Binder substitutions against a thioredoxin domain-containing protein

A loop methionine, followed directly by a proline and a histidine, is the landmark of this site on a thioredoxin domain-containing protein from Microbacteriaceae. The binder is a helical minibinder of 86 residues.

Target sequence: MTVGRFLGTRPERGVPMSDPALVPGAALADAKVTTSDGRIVALSELLGGNPAVIHFMRTATCSACMAHGKVLGKLAEQGRLGTARVVFLTAGGAADAAQVEKVLTPPVAVAAVGADHSAFGLKRSGQFQQSATIVVDSDMVVRQATLAAMPHKSFDRVATIAAIDGMAAA

Starting binder sequence: DRERREFRRLVRRSRRFRRLLRRGFREYARAHGLPEPLRLFERSLRRAERGEGDDEVLATMGFDVMDEDPEFERMFRRVMREYAAQ

All structures here are predicted, and each effect comes from comparing computed interfaces, not from measurement. Each candidate is compared with the baseline, the best design so far. Substitutions are always in the binder.

The first candidate combines L34I and E68G. Loop residue Leu34 rests on target Pro151 and His152, while Glu68, in helix 4, lies against target Ala148 and Ala149 and hydrogen bonds to the Ala149 backbone. The calculation strongly disfavors the pair. No reliable placement emerges, though glycine clearly lacks the side chain for that bond.

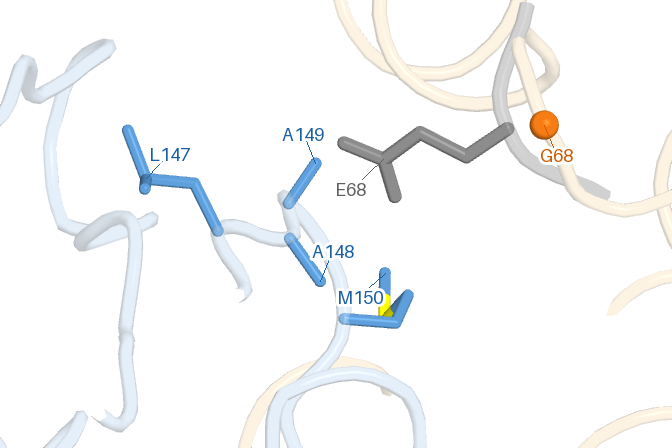
E68G, overlaid on the earlier pose by target Ala148 and Ala149, with the old side chain gray, the new one orange and target residues blue. Dashes in these pictures mark polar contacts in a single prediction; the text follows the consensus of the predictions, so the two can differ.

Next come F25Q, E36R and E68L. Phe25, in helix 2, contacts target Met150. Glu36, in helix 3, forms a salt bridge with target Arg58 and hydrogen bonds to Thr59 and Thr61. The set is predicted to destabilize the complex greatly, leaving its geometry uncertain. Placing arginine opposite arginine is one plausible cause.

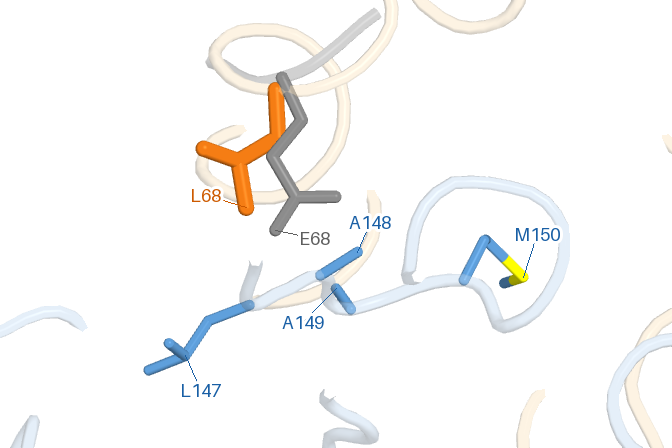
E68L, overlaid on the earlier pose by target Ala148 and Ala149.

Y28W, E56M and M61E replace a tyrosine hydrogen bonded to target His152, a glutamate grazing target Ser125, and a methionine against target Phe128 and Met150. This candidate is heavily disfavored by the calculation and cannot be placed reliably. A charge between two nonpolar side chains may be costly.

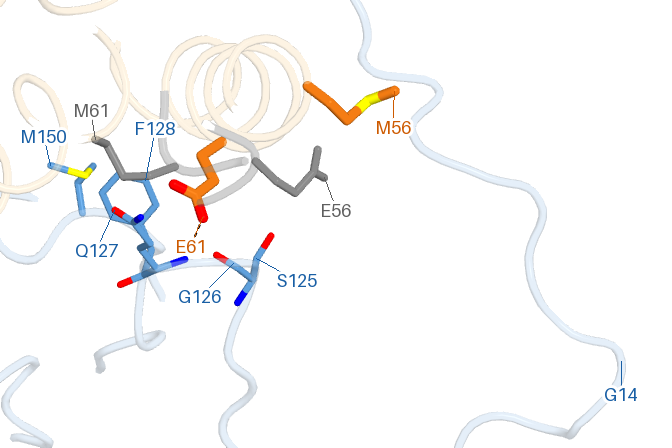
M61E and E56M with target Ser125, Phe128 and Met150.

P35L, E56I and E68Q alter two light contacts, with target Ser63 and Ser125, along with the bond to target Ala149. Large destabilization is predicted, with no trustworthy structure. Glutamine keeps glutamate's shape but not its charge, which may matter, though it is not tested alone.

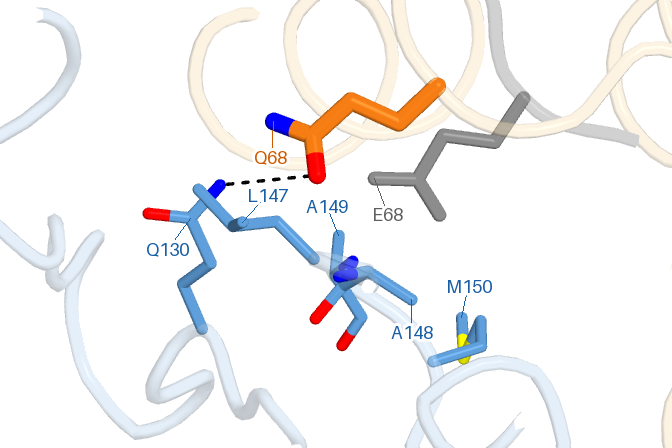
E68Q with target Ala148, Ala149 and Gln130.

P35E and F63I change the proline skimming target Ser63 and a helix 4 phenylalanine with no lasting contact. The calculation is indifferent, so the baseline stays. The binder shifts, Glu35 finds no partner, and Ile63 meets target Leu7 without evident benefit.

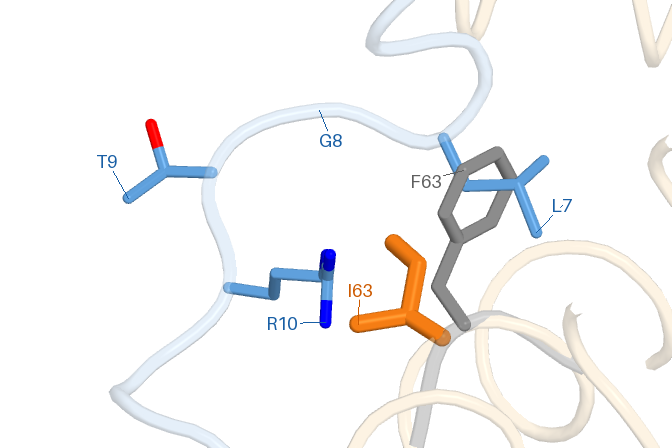
F63I near target Leu7, with the old binder laid onto the new pose.

F63M, D64E and E68A change that phenylalanine, the aspartate paired with target Lys123, and the glutamate at target Ala149. Together they are predicted to be highly destabilizing. The placement is unresolved, but disturbing two polar anchors on one helix could account for it.

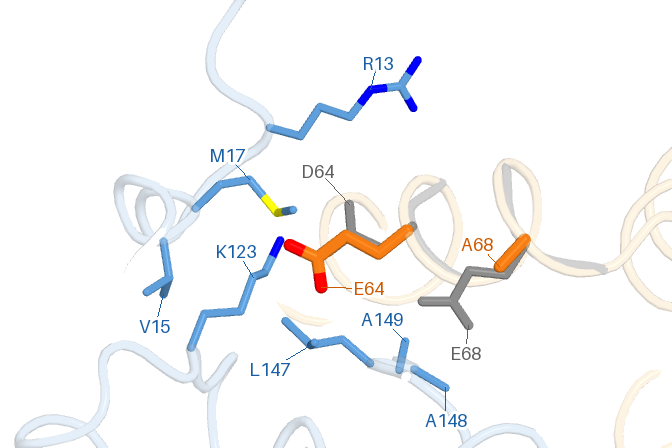
D64E and E68A, overlaid on the earlier pose by target Lys123 and Ala149.

F41Y adds a hydroxyl to a helix 3 ring that brushes target Phe128, and E68V shortens the side chain reaching target Ala149. The calculation strongly disfavors the pair and finds no dependable arrangement. Valine's side chain cannot hydrogen bond, a likely handicap here.

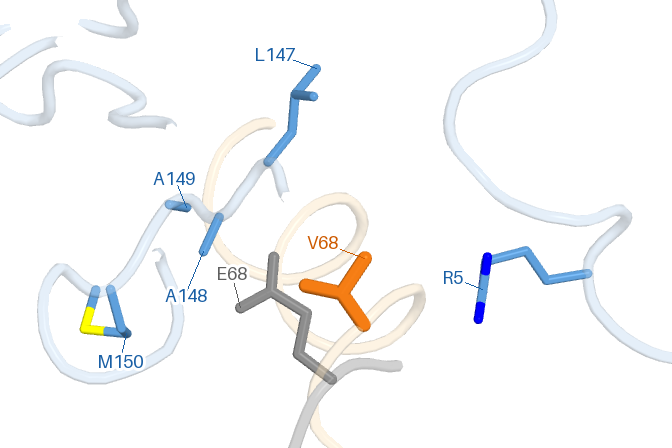
E68V with target Ala148, Ala149 and Met150.

P37E replaces a helix 3 proline against target Met150. It comes with V57A, in helix 4, where valine contacts target Ser125, Gly126 and Phe128 and bonds to Ser125 through its backbone. The pair is predicted to stabilize the complex and becomes the baseline. In a shifted pose, Glu37 forms a salt bridge with target Arg58 and touches Met150 and Pro151. Ala57 keeps only a contact with target Ser125, and binder Ser44 reaches target Phe128. The added charge pair is a likely contributor, although the smaller alanine may help the binder settle.

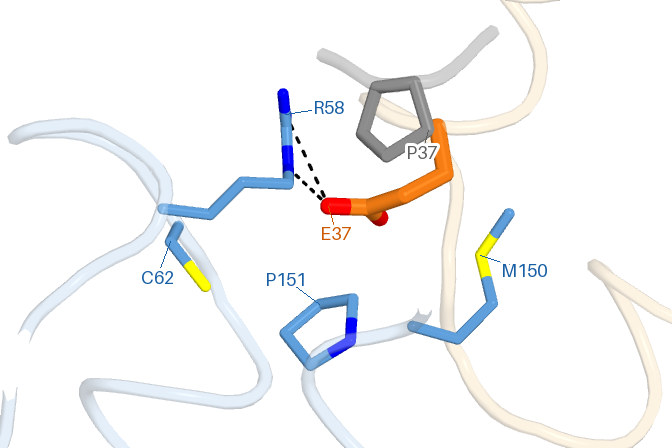
P37E with target Arg58, Met150 and Pro151.

F41Y returns at the edge of target Phe128, now with M66I at a position lacking steady contact. Predicted stability is essentially unchanged, and neither is kept. Tyr41 engages target Phe128 and Ile66 grazes target Phe6, but binder Glu36 loses its bridge to target Arg58, perhaps offsetting the gains. Tolerance of tyrosine here points to E68V as the earlier problem, though the baseline differs.

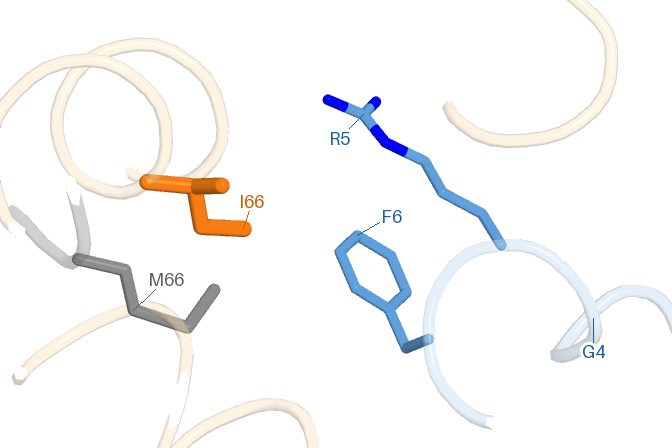
M66I with target Arg5 and Phe6.

D1N changes the noncontacting first residue, and L34R the leucine on target Pro151 and His152. The candidate is sharply disfavored by the calculation. As the pose moves, Arg34 hydrogen bonds to target His152 but leaves Pro151, and binder Tyr28 and His32 both lose that histidine. One new bond apparently cannot replace this cluster.

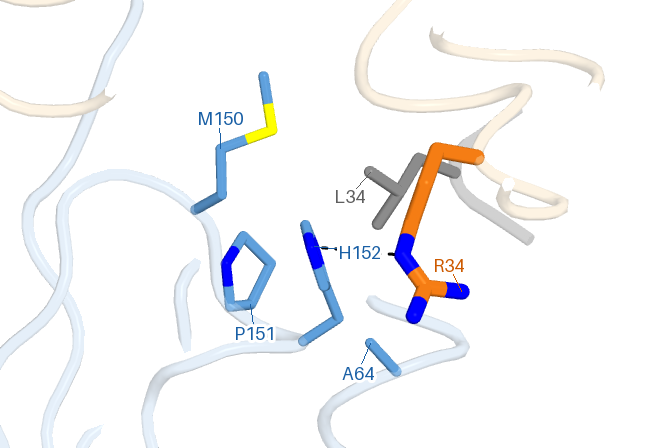
L34R with target Pro151 and His152.

E3I, D64E and E68S replace acids that contact target Arg5, Lys123 and Ala149, respectively. The prediction is a much less stable complex. Ile3 and Ser68 make no lasting contact, while Glu64 lies against target Ala149 and has no bridge to Lys123. Keeping the charge does not preserve the pairing, and serine is probably too short to replace Glu68.

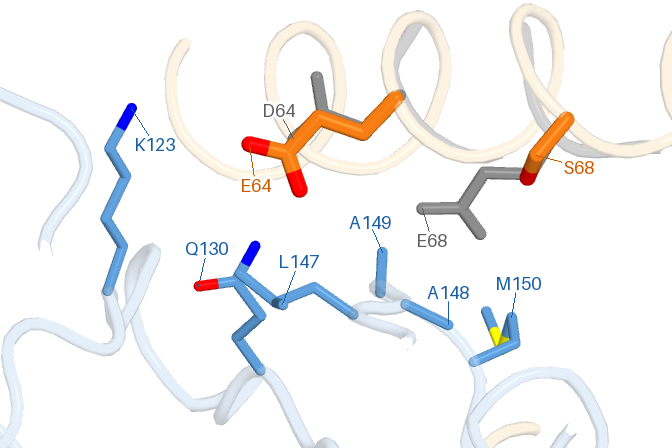
E68S and D64E with target Lys123, Ala148 and Ala149.

R43G and M80E remove a faint contact with target Gln127 and a helix 5 contact with target Phe6. The calculation shows no real preference, and the baseline stands. Neither new residue holds onto the target, suggesting that these contacts are dispensable.

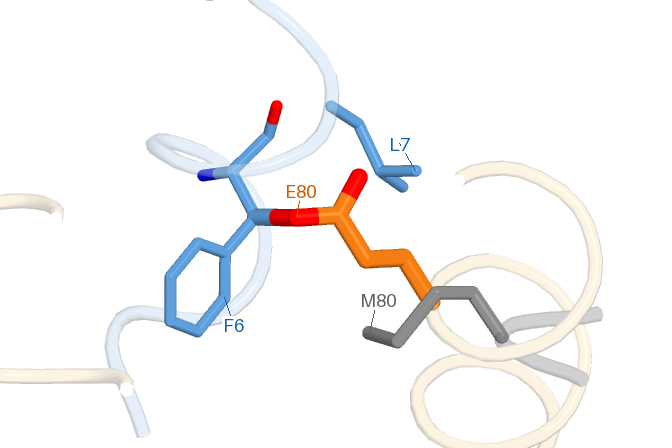
M80E with target Phe6 and Leu7.

The next candidate carries L40E, M61L and V65A. Leu40, in helix 3, started against target Gln127 and Phe128. Met61 lies on target Phe128 and Met150, and Val65 on Met150. The trio is favored by the calculation and is carried forward. Glu40 joins binder Glu36 and Glu37 in bridging to target Arg58. Leu61 retains methionine's partners and adds target Ala149, while Ala65 only skims Ala149 and Met150. The gain may come from charge pairing, a better nonpolar fit, or both.

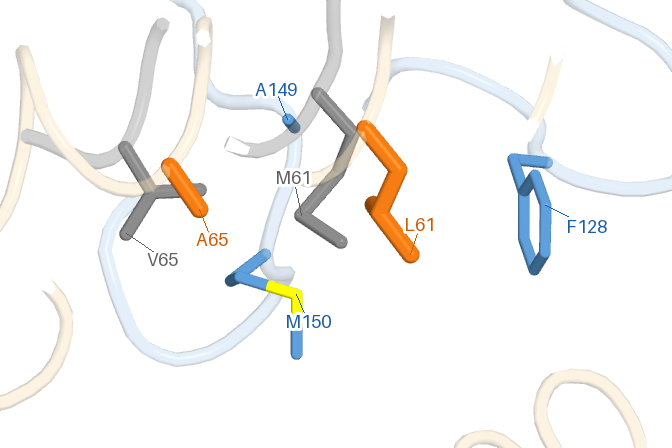
M61L and V65A with target Phe128, Ala149 and Met150.

F41Y and L58A both face target Phe128, which Phe41 brushes and Leu58 covers more fully. This pair is predicted to destabilize the complex. Tyr41 moves into closer contact, but Ala58 scarcely reaches the ring. Since tyrosine was tolerated in a neutral candidate, the lost leucine is the likelier cause.

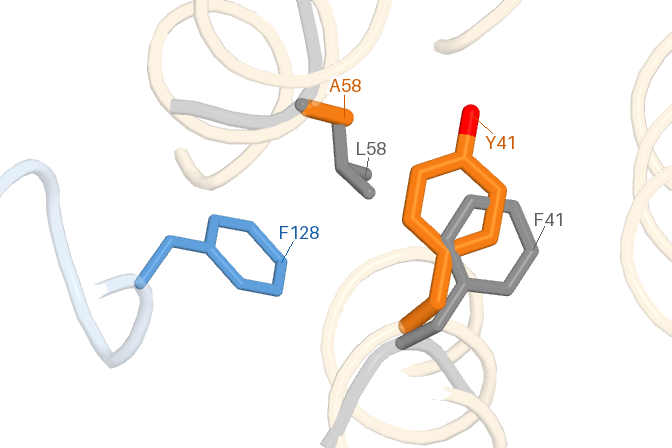
F41Y and L58A with target Phe128.

R4Y changes a helix 1 arginine with no steady partner, and T60N a threonine against target Ser125. The computed result is about level, so neither is retained. Tyr4 reaches target Arg13 and Gly14, and Asn60 hydrogen bonds to target Ser125. These added contacts seem to count for little.

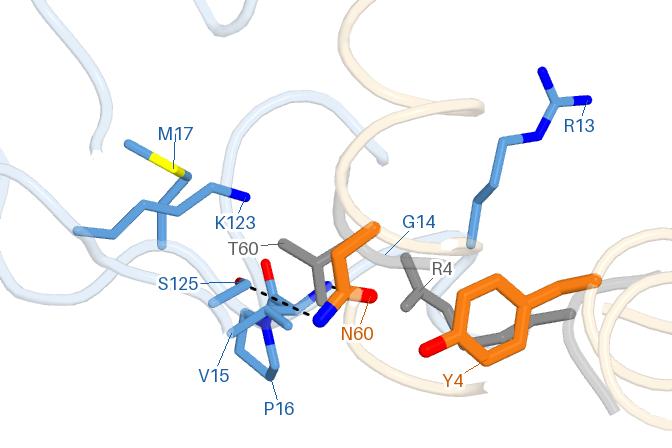
T60N and R4Y with target Ser125, Arg13 and Gly14.

L34N and E40N put amides in place of the leucine on target Pro151 and His152 and a glutamate paired with target Arg58. The calculation disfavors them by a wide margin. Asn34 bonds to target His152 but, like arginine, gives up Pro151. Asn40 makes a backbone hydrogen bond with target Gln127, and binder Glu36 also loses its salt bridge. Both patches are disturbed, so either substitution could be responsible.

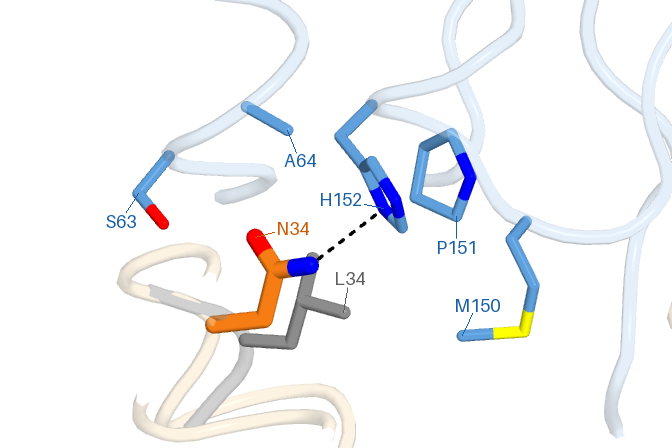
L34N with target Pro151 and His152.

E36H and E40Q replace two acids bridging to target Arg58, the first also bonded to Thr59 and Thr61. A steep loss of stability is predicted. His36 bonds to the backbone of target Thr61, and Gln40 hydrogen bonds to target Arg58, but both salt bridges are gone. Neutral hydrogen bonds appear to be poor replacements for charge here.

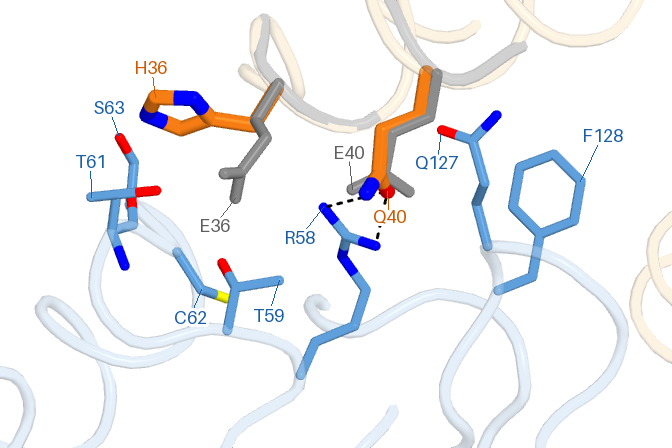
E36H and E40Q with target Arg58, Thr59 and Thr61.

E37H, S44L and T60L replace another partner of target Arg58, a serine that bonds to target Gln127 and touches Phe128, and the threonine at target Ser125. The set is strongly disfavored by the calculation. With no credible placement, the cause stays open, though it removes both an acid and a hydrogen bonding serine.

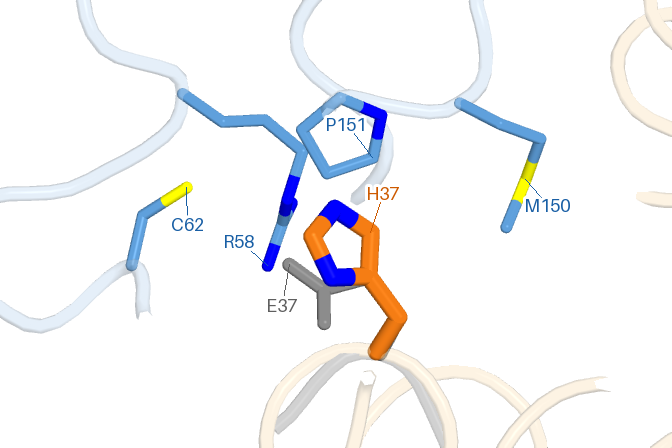
E37H, overlaid on the earlier pose by target Arg58 and Pro151.

The best design carries P37E, L40E, V57A, M61L and V65A. The calculation favors it greatly over the start and models its interface with confidence.

Final binder sequence: DRERREFRRLVRRSRRFRRLLRRGFREYARAHGLPEELREFERSLRRAERGEGDDEALATLGFDAMDEDPEFERMFRRVMREYAAQ

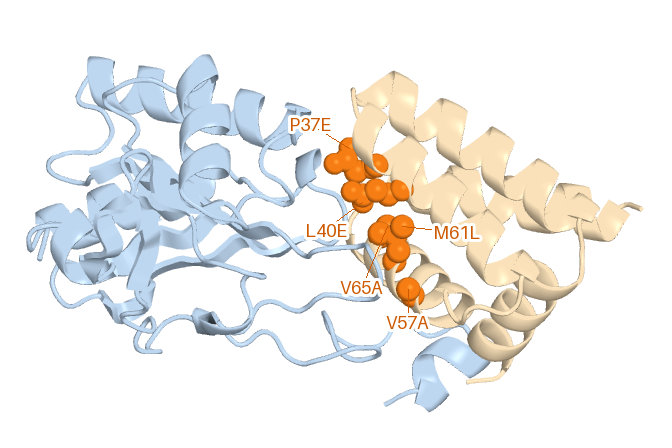
The final complex, with the target pale blue, the binder pale orange and the side chains that differ from the start as orange spheres.

The predictions favor acids around target Arg58, supplied by binder Glu36, Glu37 and Glu40. They favor nonpolar cover for target Phe128 and Met150, from binder Leu58, Leu61 and Phe25, with alanine sufficient at 57 and 65. At target Pro151 and His152, the preferred arrangement is binder Leu34, with Tyr28 and His32 around the histidine. Binder Asp64 pairs with target Lys123, and Glu68 bonds to the target Ala149 backbone; every candidate that replaces Glu68 is strongly disfavored, although always alongside other substitutions.

The predictions argue against neutral or basic replacements for the acids at target Arg58, polar residues at binder position 34, a charge at 61, a small side chain at 58, and changes at 64 or 68. Extra contacts with the target's N-terminal stretch bring no clear predicted gain.